Target, a DUF6950 domain-containing protein from Novosphingobium: MPDLGDFLVAASHRKHRYGEWDCCTFPADWCIANGWPDPMAEWRGGYIDASAADDGLLPLFAAGMFGSGIGATKEPVAGDVGVVSVLGQEAGAIFTGKRWALVAPRGLAFASLEPSCVLMAWSVTRG

Starting nanobody, numbered sequentially along the chain: QWQLVESGGGLVQAGGSLRLSCTASGFTLSDYFLGWYRQTAGNEREWVALILHYDRTDYADSVKGRFTISRDNAKNTVYLQMNSLKPEDTAVYYCTAVPFKYRRGRGGSYWGQGTPVTVSS

A model of the two together, with the target as the first chain:
Amino acid sequence: MPDLGDFLVAASHRKHRYGEWDCCTFPADWCIANGWPDPMAEWRGGYIDASAADDGLLPLFAAGMFGSGIGATKEPVAGDVGVVSVLGQEAGAIFTGKRWALVAPRGLAFASLEPSCVLMAWSVTRG
Amino acid sequence: QWQLVESGGGLVQAGGSLRLSCTASGFTLSDYFLGWYRQTAGNEREWVALILHYDRTDYADSVKGRFTISRDNAKNTVYLQMNSLKPEDTAVYYCTAVPFKYRRGRGGSYWGQGTPVTVSS
Repeated sequence: MPDLGDFLVAASHRKHRYGEWDCCTFPADWCIANGWPDPMAEWRGGYIDASAADDGLLPLFAAGMFGSGIGATKEPVAGDVGVVSVLGQEAGAIFTGKRWALVAPRGLAFASLEPSCVLMAWSVTRG
Repeated sequence: QWQLVESGGGLVQAGGSLRLSCTASGFTLSDYFLGWYRQTAGNEREWVALILHYDRTDYADSVKGRFTISRDNAKNTVYLQMNSLKPEDTAVYYCTAVPFKYRRGRGGSYWGQGTPVTVSS
């Protein structure tokens, strides 16, 4: 299994690009690294701006996560993936155990979030 | 013009049932993943049910065994059958459609405008 710390270090050097590395493909890449089918397979590389998620990210990402067979959890642990709400915007994110790692236009960022800001989470590391 | 329109909401006693409908116009639901979400005042929308590839369905734990999502492609409509309703099911219910693949000239997901459901004790 890949080390989350190593994955996040590599991610800290990447630049945001819609359809290649963004708030959806970043956590999807982590799912792939953990042996899951790509949750973004139907959409990866097919969009060039934020308009694909104009009406909210959650339904798109949830379809991908459940489509890959990844089960939901109410109790995420380090390495699990979720959709979070930050400043009124939805984003895919990876839980580090204390903070959520997410990709913003300026690159990788970390946020401490109230439980109510975690809209949905999935058990990527399979417990 | 693409839109989703929900209907069937209303006031119902606890233990009762409602059937929500969501009809698409301007596009064909058969090319989409379909879902229902709900929202209570002061909270974010929460997922309720989803139809995936090959009509596989999945449900939030809070509604499993009580709610059923289905679709009728001939009527371009997705349904949510809600049985054994509880006061905590009170919310505005929204349907969603997520395209299987990116299509030029289309946005991402579509949302309906919502239909309110109130379950009294």

All structures and outcomes below are computed predictions, and none has been checked by experiment.

## Trial 1: F33Y

F33Y in CDR1 was predicted to be neutral, and the starting design remained the parent sequence. Phe33 had packed against target Trp43 and Ala63, whereas Tyr33 kept only Ala63. Binder Pro99 lost its backbone hydrogen bond to target Trp43, while binder Tyr102 gained contacts with target Glu42 and Trp43, so gains may have offset losses.

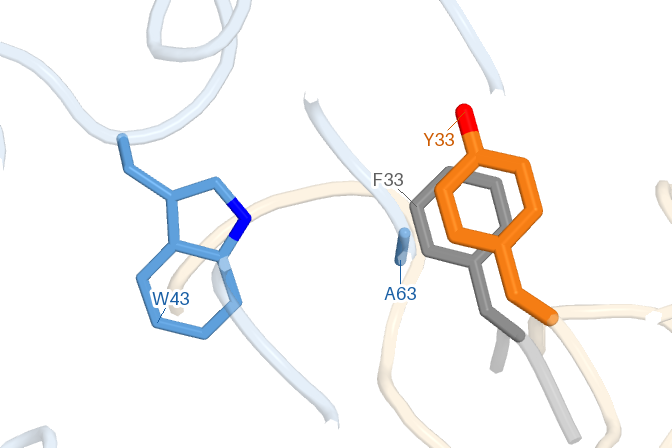
F33Y, with the old side chain in gray, the new one in orange and target Trp43 and Ala63 in blue. Throughout, dashed lines are the polar contacts of just the one model drawn; only those that persist from model to model count as bonds in the text.

## Trial 2: G108D

Predicted affinity fell sharply with G108D in CDR3, which was discarded. Gly108 had only grazed target Ser51 and Ala52, and the variant could not be placed reliably. A carboxylate is costly to remove from water and may have been unsuitable so close to this surface.

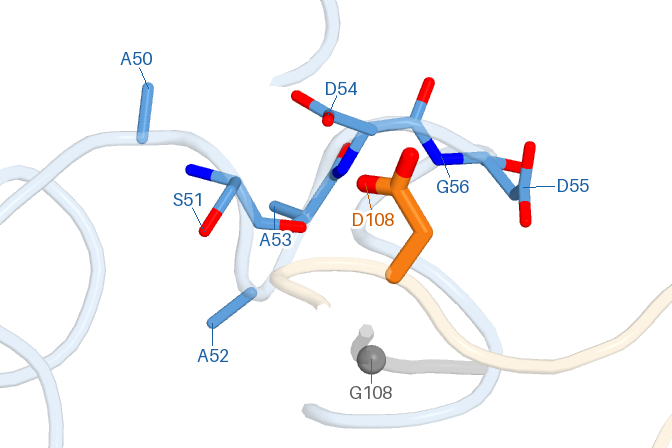
G108D superimposed on the parent's pose, beside target residues Ala50 to Gly56.

## Trial 3: F100L

The CDR3 mutation F100L was expected to hurt binding and was not kept. Phe100 had made only marginal contact with target Glu42 and Trp43, and the variant's binding mode was uncertain. Such slight contacts did not explain the loss.

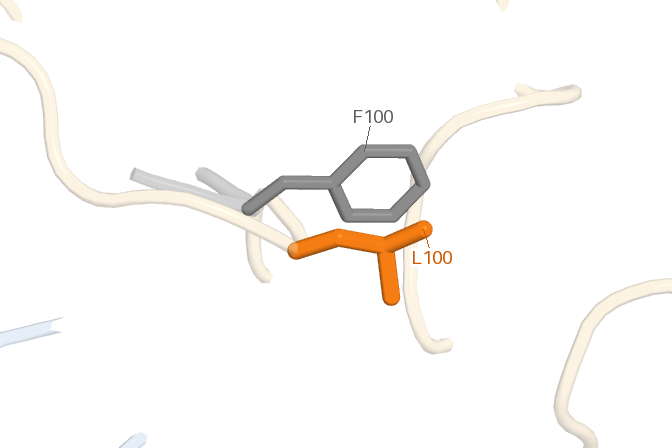
F100L, with no target residue near enough to be drawn.

## Trial 4: Y102H+S109K

The CDR3 variant Y102H+S109K was predicted to bind much more weakly and was dropped. Tyr102 had rested on target Gly46, and Ser109 had brushed target Ala52, Asp55, Gly56, Pro59 and Leu60. No dependable complex emerged. A long, charged lysine may have fitted poorly beside the nonpolar Pro59 and Leu60, but its effect could not be separated from that of the histidine.

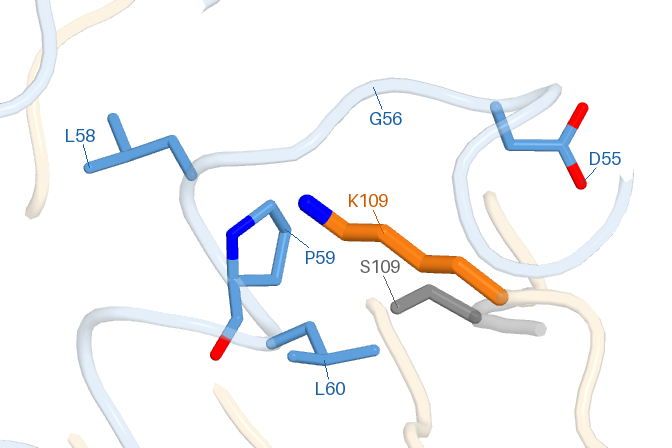
S109K overlaid on the parent's pose, near target Asp55, Gly56, Leu58, Pro59 and Leu60.

## Trial 5: S109M+Y110M

S109M+Y110M in CDR3 was predicted to be strongly deleterious, leaving the parent sequence unchanged. Ser109 had lain just within reach of the target, while Tyr110 had no consistent contact with it. The variant had no reliable orientation. Methionine may have been too long at position 109, or Tyr110 may have supported the loop's shape.

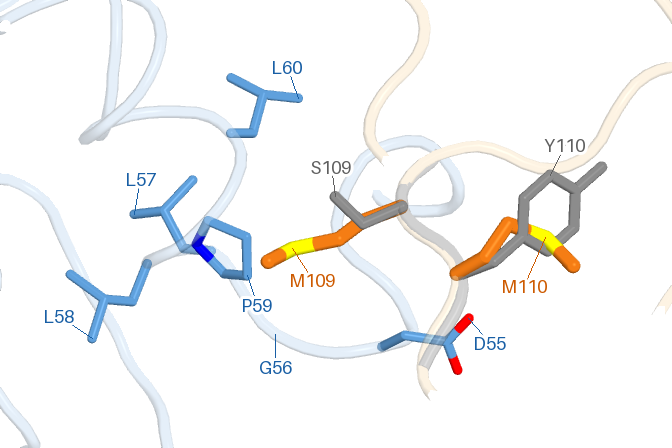
S109M+Y110M placed on the parent's pose, alongside target residues Asp55 to Leu60.

## Trial 6: S109T

With S109T, predicted affinity rose, and the variant became the parent sequence. Where serine had made only glancing contacts, Thr109 packed against Pro59 in a target helix. Threonine retains the hydroxyl and adds a methyl group, which probably supplied a compact nonpolar surface for the proline ring.

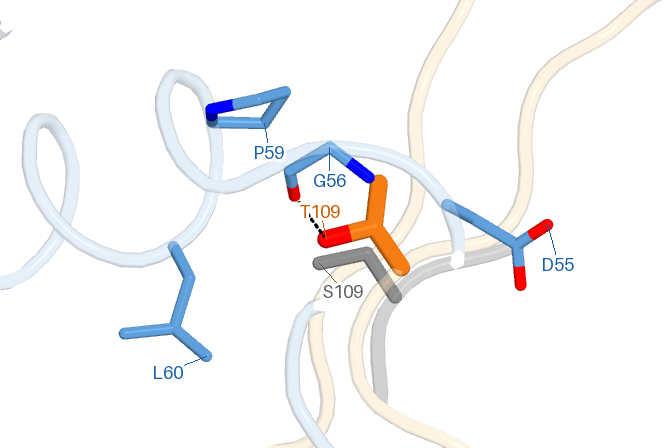
S109T beside target Asp55, Gly56, Pro59 and Leu60.

## Trial 7: G108F

The G108F variant was predicted to bind more tightly and was carried forward. In place of glycine's light touch on target Ser51 and Ala52, Phe108 packed against target Trp43, Tyr47, Ala52 and Leu60 and formed a backbone-to-backbone hydrogen bond with Ala52. Binder Phe33 also reached target Glu42. The new ring appeared to fill a hydrophobic, partly aromatic site, which would also account for the poor result with aspartate.

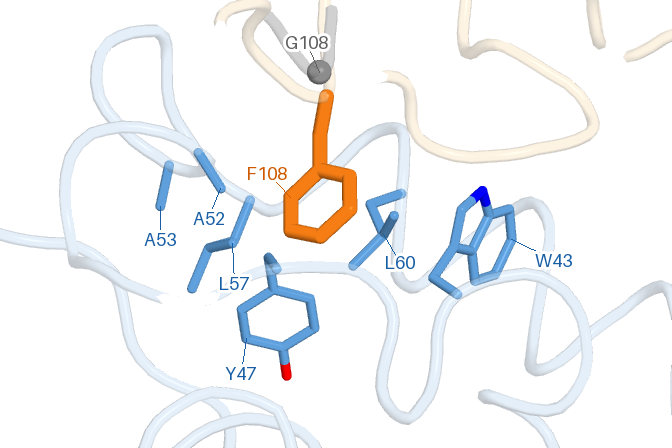
G108F among target Trp43, Tyr47, Ala52, Ala53, Leu57 and Leu60.

## Trial 8: F33Y+G107P

F33Y+G107P was expected to help binding, and both mutations entered the parent sequence. Tyr33 preserved the packing of Phe33 against target Glu42, Trp43 and Ala63 and added a hydrogen bond to Glu42. In CDR3, Pro107 skimmed target Asp55, whereas glycine had skimmed Ser51 and Ala52. Target Ala52 lost its packing with binder Tyr102 and its hydrogen bond with binder Phe108.

The new hydrogen bond or a loop stiffened by proline could have outweighed these losses. Neither mutation could be credited alone, as F33Y had been neutral in an earlier background and G107P was not tested separately.

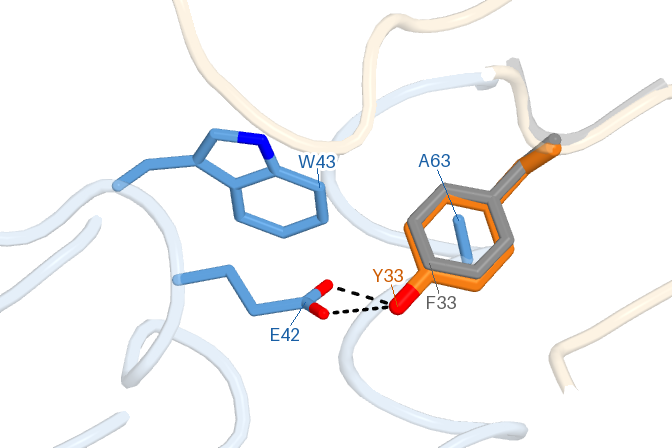
F33Y with target Glu42, Trp43 and Ala63.

## Trial 9: F100S

F100S lowered predicted affinity and was rejected. Serine, like phenylalanine, scarcely met target Glu42 and Trp43, but binder His53 lost its packing against Glu42. Any effect was therefore probably indirect, since the contacts of position 100 itself were unchanged.

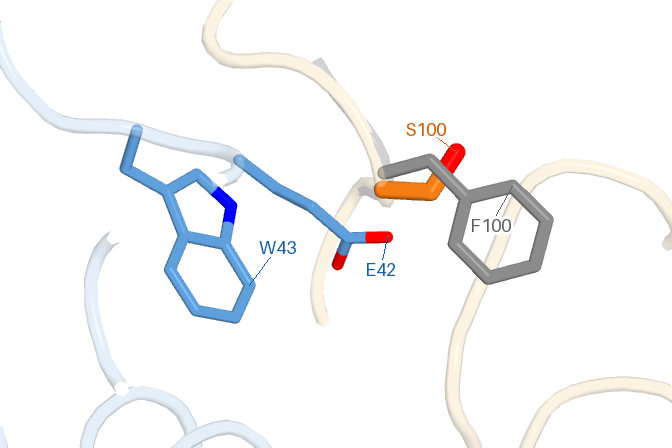
F100S near target Glu42 and Trp43.

## Trial 10: V98Y+T109I

The CDR3 variant V98Y+T109I was predicted to bind far worse, and neither mutation was retained. Val98 had sat against target Trp43, Pro59 and Leu60, while Thr109 had contacted target Pro59 and hydrogen-bonded to the backbone of target Gly56. The variant yielded no trustworthy arrangement. Tyrosine may have overfilled the valine's site, and isoleucine lacks the hydroxyl for that hydrogen bond, so either could have contributed.

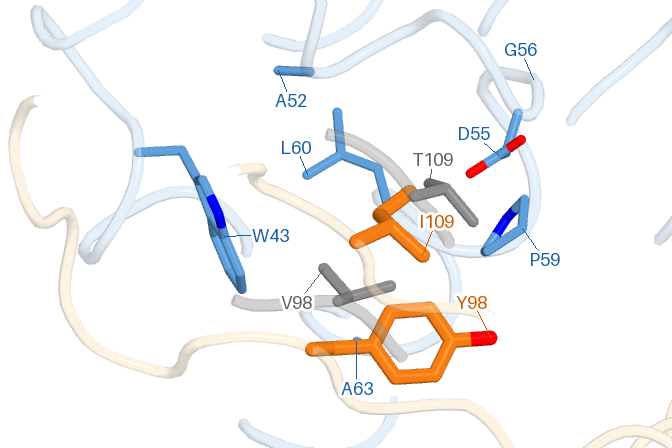
V98Y+T109I with target residues including Trp43, Gly56, Pro59 and Leu60.

## Trial 11: R106E

R106E in CDR3 was predicted to be beneficial and joined the parent sequence. Arg106 had made no persistent target contact, and Glu106 only grazed target Ala52. New packing appeared elsewhere, with binder Leu50, Tyr102 and Pro107 meeting target Ala62, Ala52 and Asp55, respectively. The charge reversal may have changed how the loop settled, as the glutamate showed no salt bridge to the target.

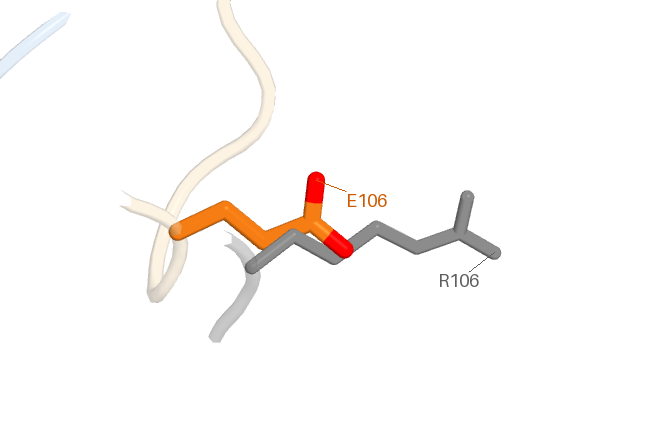
R106E, with no target residue close enough to appear.

## Trial 12: R104E

Predicted affinity fell with R104E in CDR3, so the arginine stayed. Arg104 had packed against target Ile48, whereas Glu104 found no stable partner on the target. Binder Pro107 and Phe108 also lost contact with target Asp55 and Leu57, respectively, and binder Thr109 lost its hydrogen bond to target Gly56. The long arginine side chain may have helped hold this stretch of loop in place.

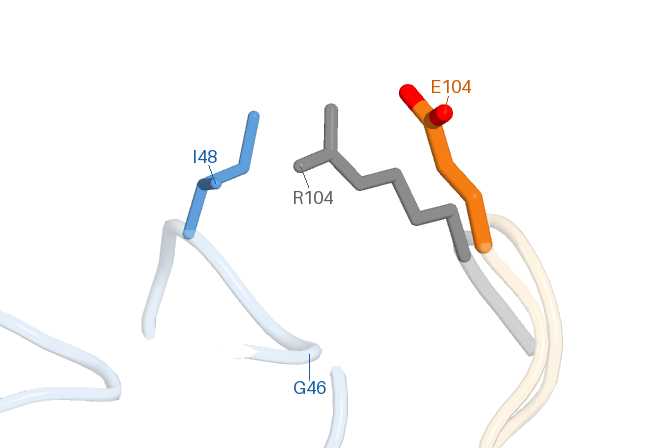
R104E beside target Gly46 and Ile48.

## Trial 13: Y102A

Y102A left predicted affinity about the same and was not adopted. Tyr102 had lain against target Gly46, Tyr47 and Ala52, while Ala102 contacted target Trp43 and Gly46. The aromatic ring thus seemed dispensable, perhaps because a small residue could sit close to the same target loop.

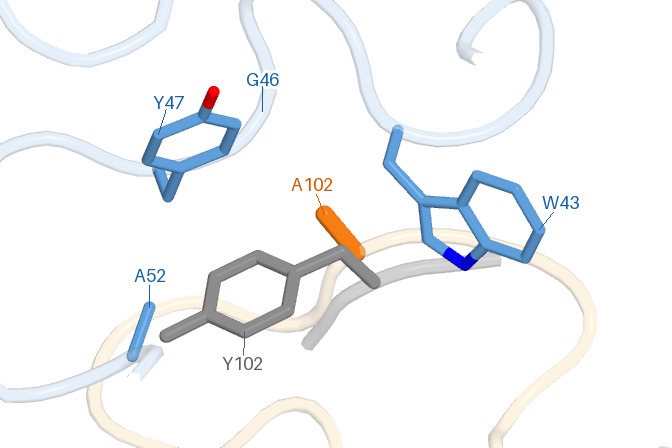
Y102A with target Trp43, Gly46, Tyr47 and Ala52.

## Trial 14: H53L+F108S

H53L+F108S was expected to hurt binding severely and was discarded. His53 in CDR2 had packed against and hydrogen-bonded to target Glu42. Phe108 had contacted target Trp43, Tyr47, Ala52, Leu57 and Leu60, and its backbone hydrogen bond to Ala52 was present again in this parent sequence. The variant could not be positioned with confidence. Leucine removed a polar partner for Glu42 and serine removed a large hydrophobic surface, but their shares of the loss were unresolved.

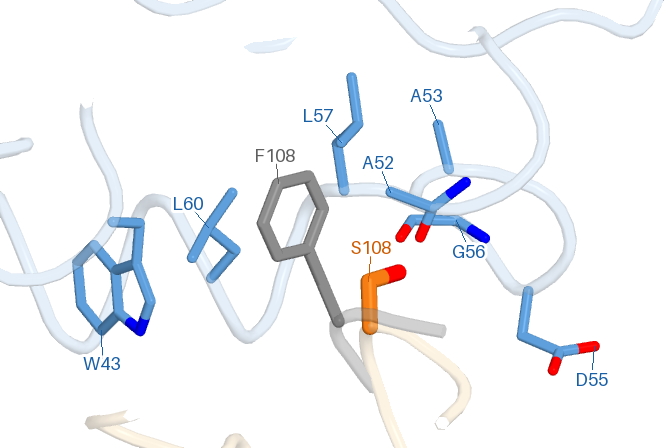
F108S superimposed on the parent's pose, with target residues including Trp43, Ala52, Leu57 and Leu60.

## Trial 15: L50F

L50F in CDR2 caused a large fall in predicted affinity and was not kept. Leu50 had fitted against Ala62 and Phe66 on a helical part of the target, whereas Phe50 met Ala63 instead. Binder Leu52, His53 and Pro107 lost packing with target Gly67, Glu42 and Asp55, respectively, although binder Tyr102 and Phe108 gained contacts. The bulkier, rigid ring probably shifted the binder out of its close fit.

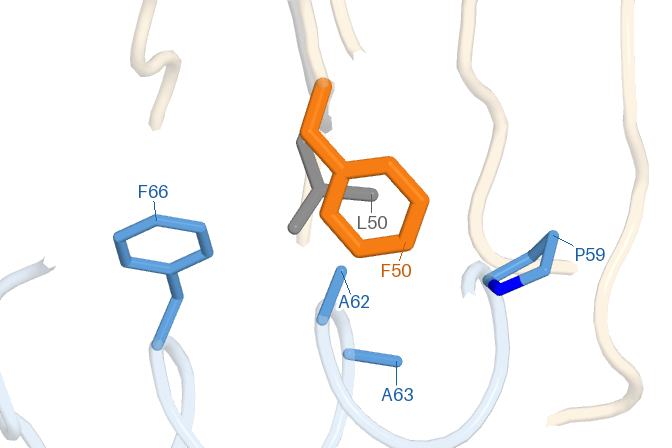
L50F near target Pro59, Ala62, Ala63 and Phe66.

## Trial 16: F100D

F100D was predicted to be neutral, and the parent sequence was retained. Like phenylalanine, aspartate stayed at the fringe of target Glu42 and Trp43. Binder Tyr33 lost its interactions with Glu42, and binder Leu50 lost target Ala62. In possible compensation, binder Tyr102 gained a backbone hydrogen bond with Glu42 and packing against Trp43, and binder Asp58 reached target Phe66. The contacts left unclear why aspartate was tolerated when leucine and serine, in earlier backgrounds, were not.

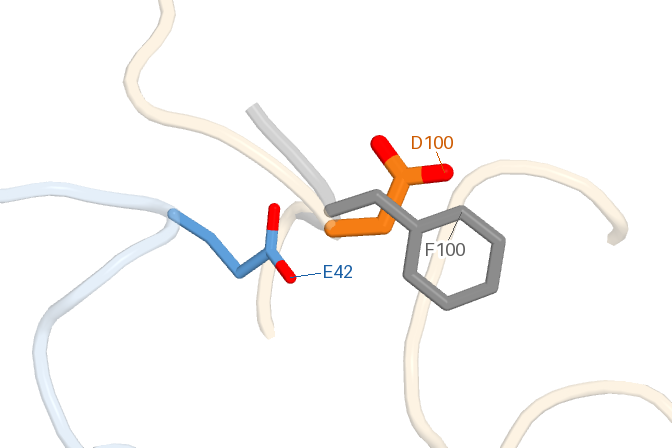
F100D beside target Glu42.

## Final design

The best design came from trial 11 and carried F33Y+R106E+G107P+G108F+S109T. It was predicted to bind far more tightly than the starting nanobody, and its interface was modelled with confidence.

Final sequence: QWQLVESGGGLVQAGGSLRLSCTASGFTLSDYYLGWYRQTAGNEREWVALILHYDRTDYADSVKGRFTISRDNAKNTVYLQMNSLKPEDTAVYYCTAVPFKYRRGEPFTYWGQGTPVTVSS

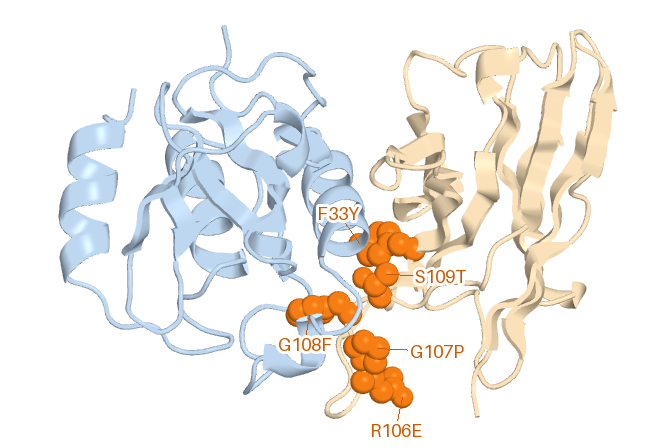
The final complex, with the target in pale blue, the binder in pale orange and the mutated side chains as orange spheres.

## What the predictions favored

The predictions favored close hydrophobic packing around target Trp43, Pro59 and Leu60. The binder supplied it through a large aromatic residue at 108, a compact valine at 98 and a threonine at 109, which also hydrogen-bonded to target Gly56. Binder Leu50 and Leu52 covered the helical surface around target Phe66, supported by framework Tyr37, Trp47 and Trp111, which were never varied. Hydrogen-bonding side chains at binder positions 33 and 53 suited target Glu42.

Within CDR3, arginine was preferred at 104 and glutamate at 106, suggesting that location mattered more than net charge. Pro107 was favored together with Tyr33, and position 102 tolerated alanine.

The predictions argued against aspartate at binder position 108, phenylalanine at 50, glutamate at 104, and leucine or serine at 100. They also disfavored larger residues at 98 or 109 and the loss of His53 with Phe108, although that evidence came only from paired mutations.